Target, a thioredoxin from the TACK group of archaea: MNPDEVGELVRNRDYVVLDCWAPWCAPCHVLGAMLRDLAPKYPEITFARINVQRYPEFQERMEIFGLPTLLAWRKGKLVLRMPGVPDWRTLRSTLDDLVTGE

Starting design, a minibinder of 91 residues: GLSRREAIRELREIRPEFPRETNALYGALLEEDEALRRAYERALRALGGRSPALEARFERKRQAIFEEAFEKDQRIQARTFARMREVLRRA

Predicted complex (target, then binder):
């Protein structure tokens, strides 16, 4: 997904979770797998991924200083910036909070 | 103590170790997870169908290997930060 497509999702979807990754980043692939497993439990959330190695200007603009970084928007407002790989409990509660507005 | 130039040089030597260690750790986790999934798929074929008990066992094993990896990651981070703090203290 490219930065313009991310912008469109953020404007048009109530809940967007963006997985920021790079091909060399093994932890990124782990987070990607965790999100893929959880996504069916959150039909309200639009899950997307962006390869920041391809879009270094996006990485700089969004101030992504480490990988992976999970970003989340609620109704167009950025409400989460989470670097690193969370454990399962933290990831589930993060997604729960996003859809409940807490 | 260290001069500013010396501190910067030492910090630059510490930073590459973090990506190497974490990539090795999570690379190993990805391999373990794949092996576990293949073993689960073989067990399903031998059983001839799905089983809640077999699925629960797979999920417990998977959670355990992820939790172990997260604990190791925490130790890598703590060691890396301790080394960086020591360089800054000496500067």
């Amino acid at each position: 997904m490219n930065p313009d497509e991310v912008g469109e999702l953020v404007r048009n979807r109530d809940y967007v979770v963006l997985d920021c990754w790079a091909p060399w980043c093994a932890p990124c692939h782990v987070l990607g797998a965790m999100l893929r497993d959880l996504a069916p439990k959150y039909p309200e959330i639009t899950f997307a991924r962006i390869n920041v190695q391809r879009y270094p200007e996006f990485q700089e603009r969004m101030e992504i200083f480490g990988l992976p970084t999970l970003l989340a928007w609620r109704k167009g407002k950025l409400v989460l910036r989470m670097p690193g790989v969370p454990d399962w409990r933290t990831l589930r509660s993060t997604l729960d909070d996003l859809v409940t507005g807490e | 103590g260290l001069s500013r130039r010396e501190a910067i040089r030492e910090l630059r030597e510490i930073r590459p170790e973090f990506p190497r260690e974490t990539n090795a750790l999570y690379g190993a986790l990805l391999e373990e997870d794949e092996a576990l999934r293949r073993a689960y798929e073989r067990a399903l074929r031998a059983l001839g169908g799905r089983s809640p008990a077999l699925e629960a066992r797979f999920e417990r094993k998977r959670q355990a290997i992820f939790e172990e990896a997260f604990e190791k990651d925490q130790r890598i981070q703590a060691r890396t930060f301790a080394r960086m703090r020591e360089v800054l203290r000496r500067a």

The site includes the target's helical residues Ala26, Pro27, His29, Val30, Met34, Asp37 and Trp88, along with a loop running from Val85 to Asp87. From the binder's first helix, Asn23 hydrogen-bonds to the backbone of target Ala26, while Tyr26, Leu29 and Leu30 gather around target Val30. From its second helix, Phe66 and Phe70 cover target Met34, and Arg62 pairs with target Asp37. All structures and binding outcomes here are computed, and none has been tested by experiment.

The first variant is T22S/R62Q. Binder Thr22, in the first helix, only grazes target Pro27, whereas Arg62 forms the salt bridge with Asp37. In the event of T22S/R62Q, predicted affinity for the target decreases. No reliable bound structure emerges. Glutamine has no charge to offer the aspartate, which is a likely cause, though the effect of the serine cannot be separated out.

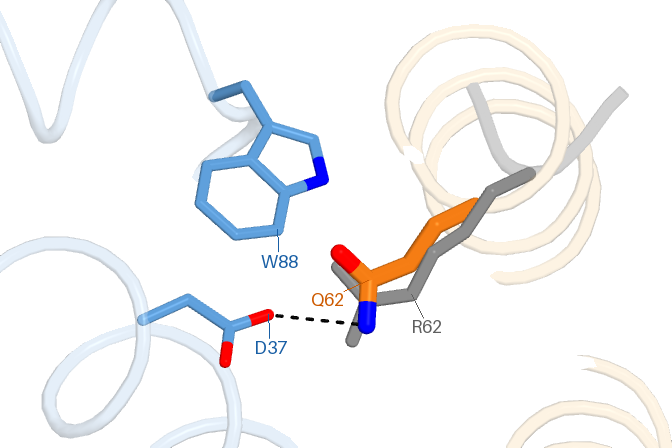
The R62Q substitution near target Asp37 and Trp88, with the old side chain in gray, the new one in orange and target residues in blue. Throughout, dashed lines are the polar contacts of just the one model drawn; only those that persist from model to model count as bonds in the text.

E10L replaces a glutamate in the binder's first helix that has no consistent contact with the target. The modelled interface after E10L is plausibly as stable as before. Leucine does not engage the target either, so the change from acidic to nonpolar seems to go unfelt. The starting sequence remains the working design.

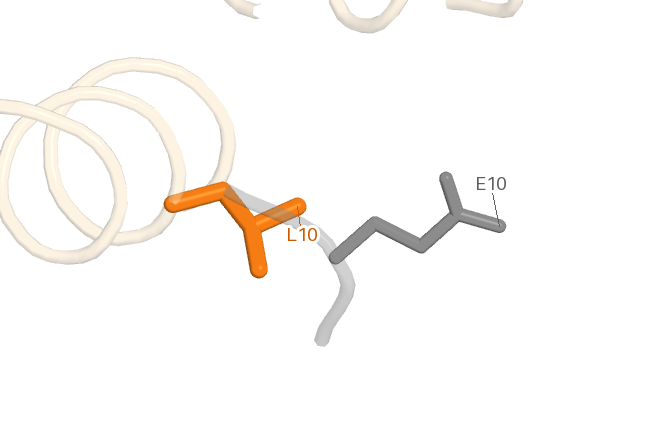
The E10L substitution, with the old binder laid onto the new pose and no target residue near enough to draw.

A43E/M84F changes one residue in each binder helix, and neither Ala43 nor Met84 has a steady partner on the target. If both substitutions are applied, binding is expected to go down. The variant cannot be placed on the target with confidence, and no direct contact explains why. One of the larger side chains may disturb the binder's own fold.

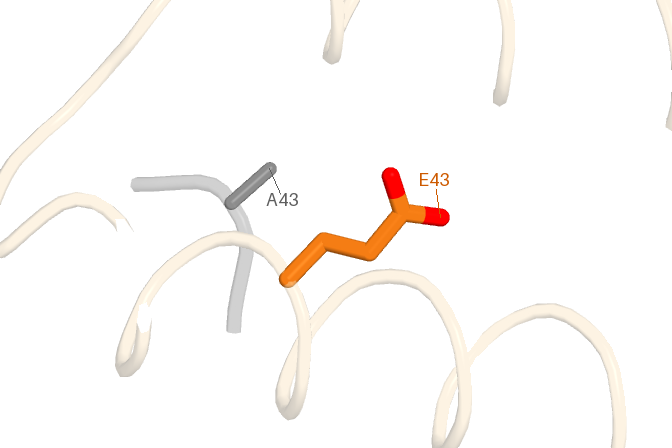
The A43E substitution, with no target residue close enough to show.

E34R reverses the charge at binder Glu34, a first-helix residue that makes no lasting target contact. Against the target, E34R makes for an essentially unchanged binder in the prediction. The arginine finds no partner, which suggests that charge matters little here, and it is not kept.

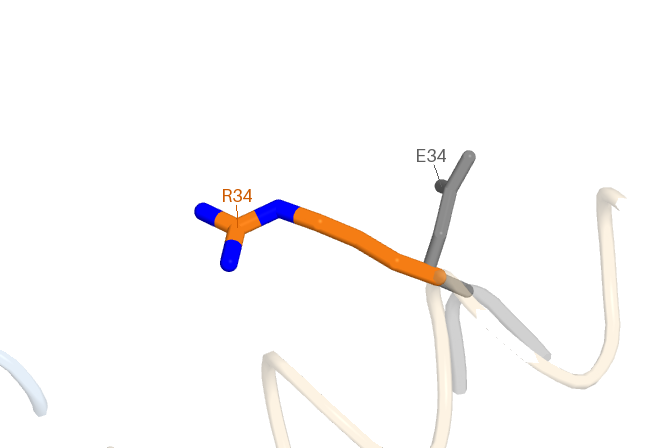
The E34R substitution, with no target residue within drawing range.

L30M/R62D alters two interface positions: binder Leu30 rests against target His29 and Val30, and Arg62 pairs with Asp37. What L30M/R62D does, by prediction, is reduce binding. The complex has no dependable arrangement. An aspartate facing Asp37 would turn attraction into repulsion, and flexible methionine may fill the leucine's place less snugly. Both variants that remove Arg62 fare worse, but each carries a second substitution, so the case for the salt bridge is indirect.

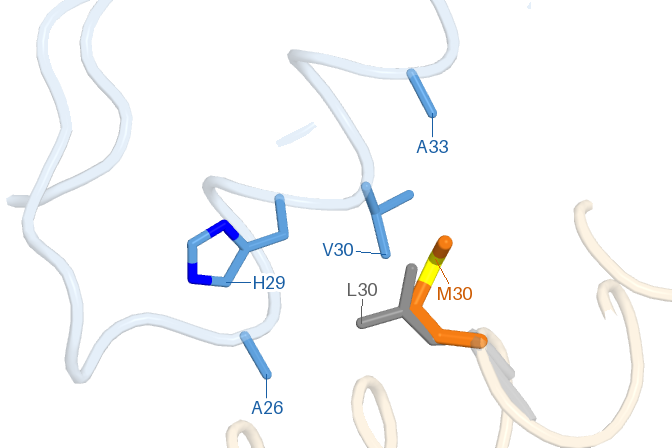
The L30M substitution, with the variant laid onto the earlier design's pose beside target Ala26, His29, Val30 and Ala33.

Y26W enlarges binder Tyr26, whose ring lies against target Ala26, Pro27, Val30 and Val85. Once Y26W is introduced, the computed interaction weakens. The tryptophan variant has no well-defined placement on the target. Tyrosine spans the target's helix and the neighbouring loop, and the wider indole probably does not fit between these small nonpolar side chains.

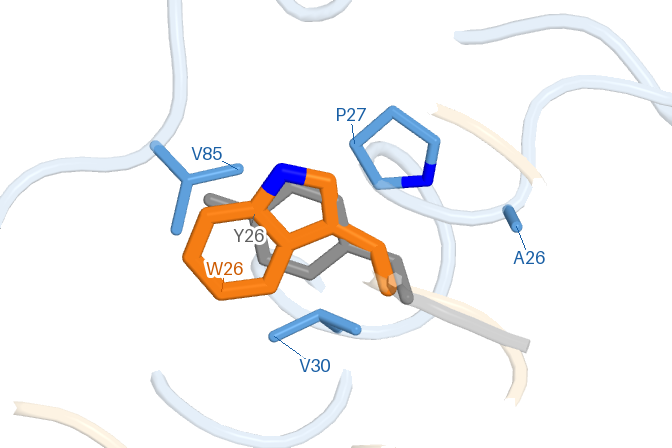
The Y26W substitution among target Ala26, Pro27, Val30 and Val85.

G27V adds a side chain at the adjacent binder position, where Gly27 just brushes target Ala26. In the event of G27V, affinity will probably decrease. The model gives no trustworthy complex. Glycine likely lets the first helix approach closely, and a branched valine could hold it away from the target.

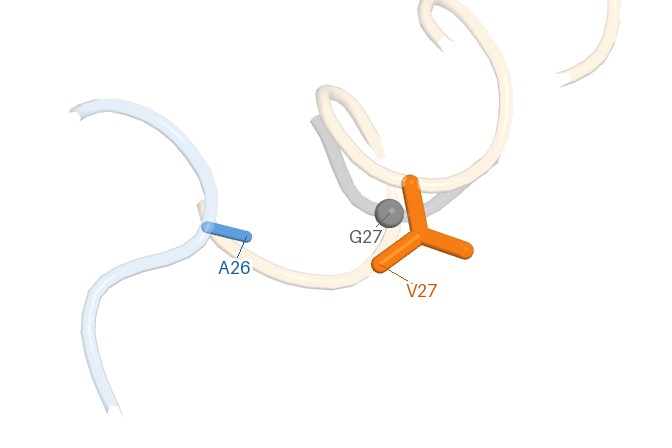
The G27V substitution next to target Ala26.

Q77K puts a positive charge in the binder's second helix, where Gln77 has no regular contact with the target. The interface after Q77K is plausibly more stable, according to the model. Lysine makes no steady contact either, so the gain has no direct explanation, although a longer-range attraction to acidic target residues is possible. This variant becomes the working design.

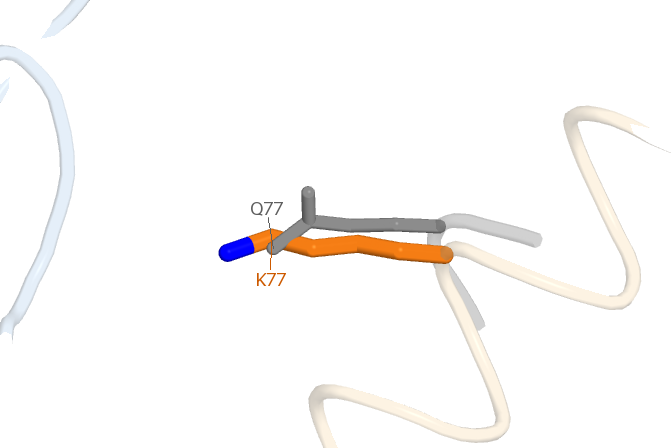
The Q77K substitution, with no target residue near enough to appear.

Y26W is then tried with Lys77 in place, where binder Tyr26 still contacts target Ala26, Pro27, Val30 and Val85. If Y26W is applied to this binder, predicted binding goes down sharply. Again no credible bound structure results. Seeing a loss in both backgrounds supports the inference that the space suits tyrosine and is too tight, or differently shaped, for tryptophan.

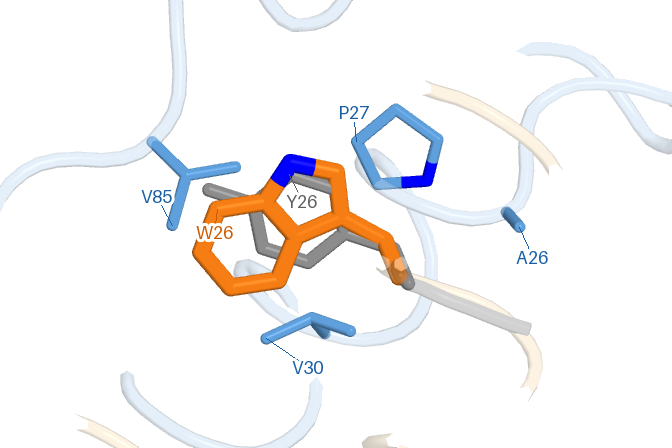
The Y26W substitution in the Lys77 background, with target Ala26, Pro27, Val30 and Val85.

F66M exchanges an aromatic ring in the binder's second helix for a flexible chain. Phe66 nestles against target Val30, Met34 and Trp88. Against the target, F66M is predicted to make for a much worse binder. Its position on the target is left uncertain. Methionine is also hydrophobic, so what is missing is probably the broad, rigid face that phenylalanine presents to Met34 and the Trp88 ring.

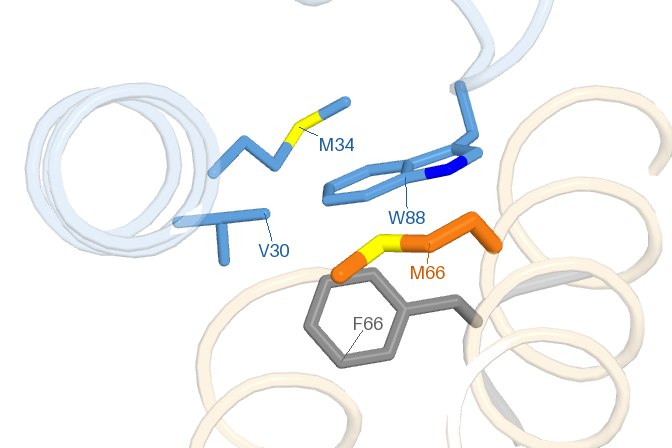
The F66M substitution beside target Val30, Met34 and Trp88.

E55K/F58Y reverses a charge and adds a ring hydroxyl in the second helix, where neither Glu55 nor Phe58 steadily touches the target. What E55K/F58Y does in the model is boost binding. The new residues also stay clear of the target, and binder Phe70 loses its contact with target Val85, so the contacts do not account for the gain. An effect on the binder's fold or overall charge is conceivable, and neither substitution can be credited alone. Both join Lys77 in the working design.

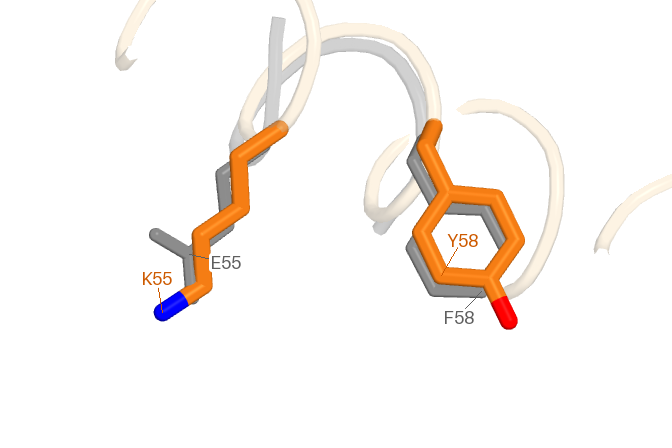
The E55K and F58Y substitutions, with no target residue close enough to draw.

L29Q places a polar amide at binder Leu29, which leans on target Val30 from the first helix. Once L29Q is introduced, the interaction is expected to weaken. Glutamine still reaches Val30, but binder Phe70 no longer contacts target Met34. Valine offers the amide no hydrogen-bonding partner, and the poorer match may loosen the packing nearby, so leucine stays.

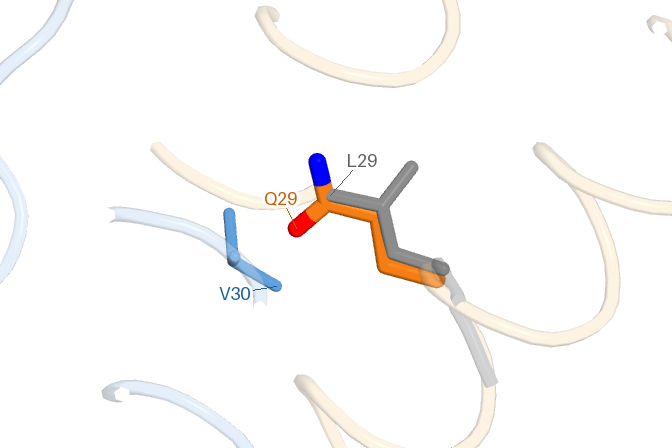
The L29Q substitution next to target Val30.

P19I replaces a proline in the binder's first helix, one turn before Asn23, that has no stable contact with the target. In the event of P19I, predicted affinity increases greatly. Ile19 settles against Trp24 in a target loop, and binder Arg15 gains a hydrogen bond to the backbone of target Phe65, in another loop. Isoleucine probably supplies a good nonpolar surface for the indole. Removing proline also restores a backbone NH, which may let the helix adjust and bring Arg15 within reach. P19I enters the working design.

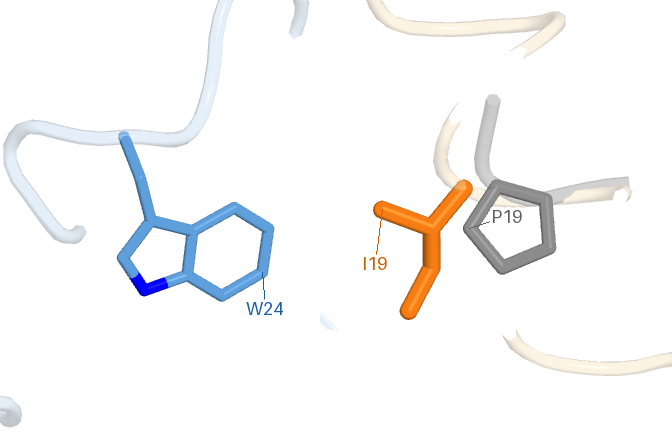
The P19I substitution beside target Trp24.

F66I tests a branched aliphatic side chain at binder Phe66, which in the working design now contacts target Met34 and Trp88. The computed interface after F66I is plausibly far less stable. No convincing complex is found. Isoleucine is shorter than methionine and differently shaped, yet both bring a large loss, which points to a need for the size and flatness of the aromatic ring.

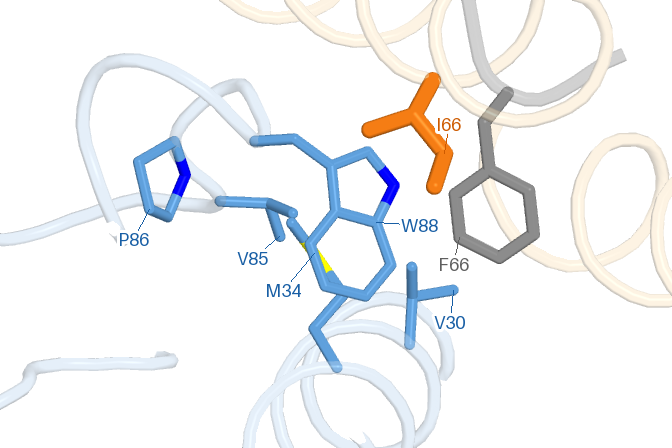
The F66I substitution with target Val30, Met34, Val85, Pro86 and Trp88.

E59D shortens an acidic side chain in the second helix, where Glu59 has no persistent target contact. If E59D is applied, predicted binding stays about flat. Aspartate keeps the charge and likewise has no partner, so the target presumably sees little difference. Glu59 is retained.

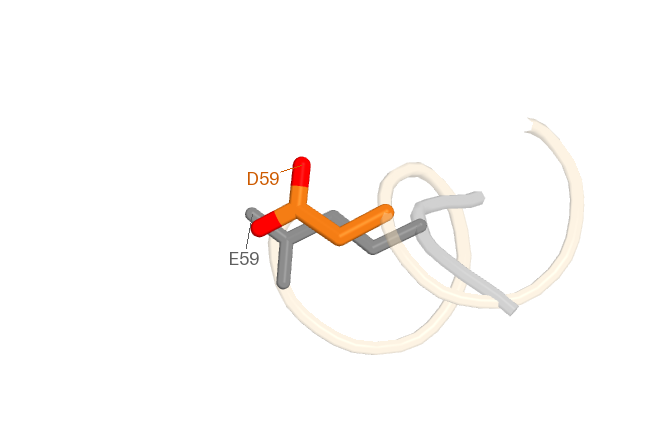
The E59D substitution, with no target residue in range.

R85L removes a positive charge near the end of the second helix, where binder Arg85 does not engage the target. In the model, R85L makes for a binder that is practically unchanged. Leucine also stays out of the interface, and a nonpolar residue probably has little to add without a surface to cover. The substitution is not carried forward.

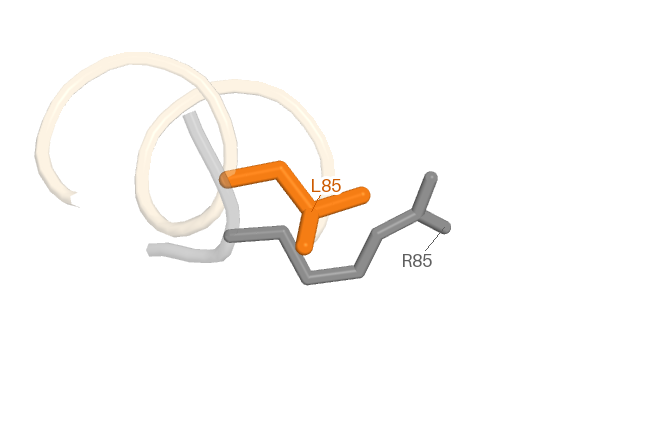
The R85L substitution, with no target residue near enough to show.

R15K/Q63H touches both helices. Binder Arg15 hydrogen-bonds to the backbone of target Phe65, while Gln63 has no steady contact. What R15K/Q63H does is leave predicted binding roughly as it was. Lys15 only skims Phe65, and His63 lightly touches target Trp88. The hydrogen bond therefore looks dispensable, unless the histidine offsets its loss. The working design keeps Arg15 and Gln63.

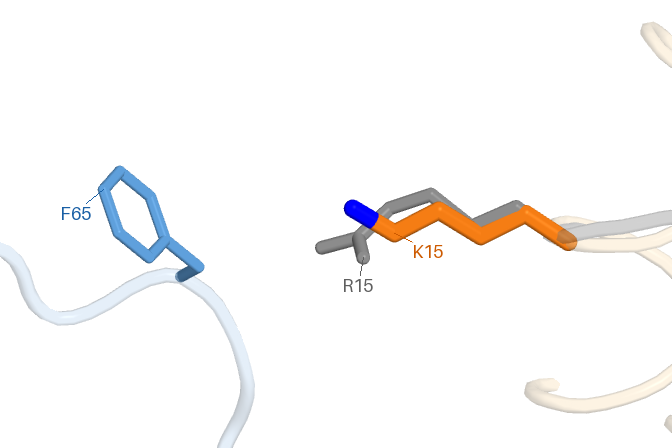
The R15K substitution near target Phe65.

The best design overall carries P19I/E55K/F58Y/Q77K. It is predicted to bind far better than the starting design, and its interface is modelled with confidence.

Final sequence: GLSRREAIRELREIRPEFIRETNALYGALLEEDEALRRAYERALRALGGRSPALKARYERKRQAIFEEAFEKDQRIKARTFARMREVLRRA

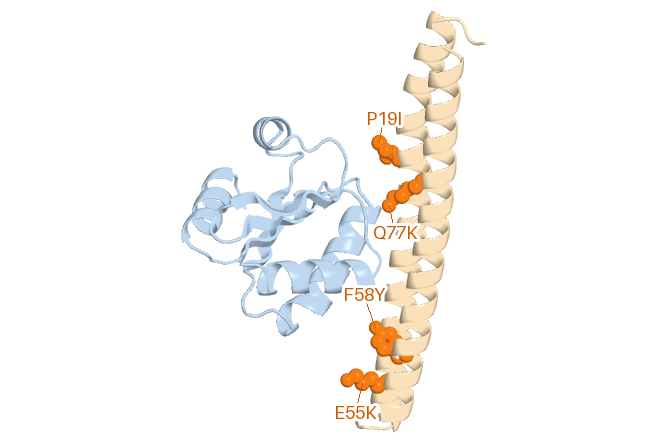
The whole final complex, with the target in pale blue, the binder in pale orange and the side chains that differ from the start as orange spheres.

For this target, the predictions favor a closely fitted nonpolar surface with polar contacts at its edges. On the binder's first helix, Tyr26 spans target Ala26, Pro27, Val30 and Val85. Leu29 covers Val30, and Leu30 covers Ala26, His29 and Val30. Isoleucine at position 19 extends this surface to target Trp24 and brings the one large gain. Asn23 hydrogen-bonds to the backbones of Trp24 and Ala26 in the final model, though it is never varied, and Arg15 reaches the Phe65 backbone but may be replaceable by lysine.

On the second helix, the predictions favor phenylalanine at position 66, against target Met34 and Trp88, and less directly arginine at position 62, opposite Asp37. Phe70, also never varied, lies against Met34, Pro86 and Asp87. Lys77 and the pair of Lys55 and Tyr58 help without steady contacts, so they may not transfer to another scaffold, and changes at binder positions 10, 34, 59 and 85 make little difference.

The predictions argue against tryptophan at binder position 26, added bulk at Gly27, a polar amide at 29 and methionine or isoleucine at 66. Neutralizing or reversing the charge at 62 also looks costly, and the result with A43E/M84F cautions that positions away from the target are not always free to change.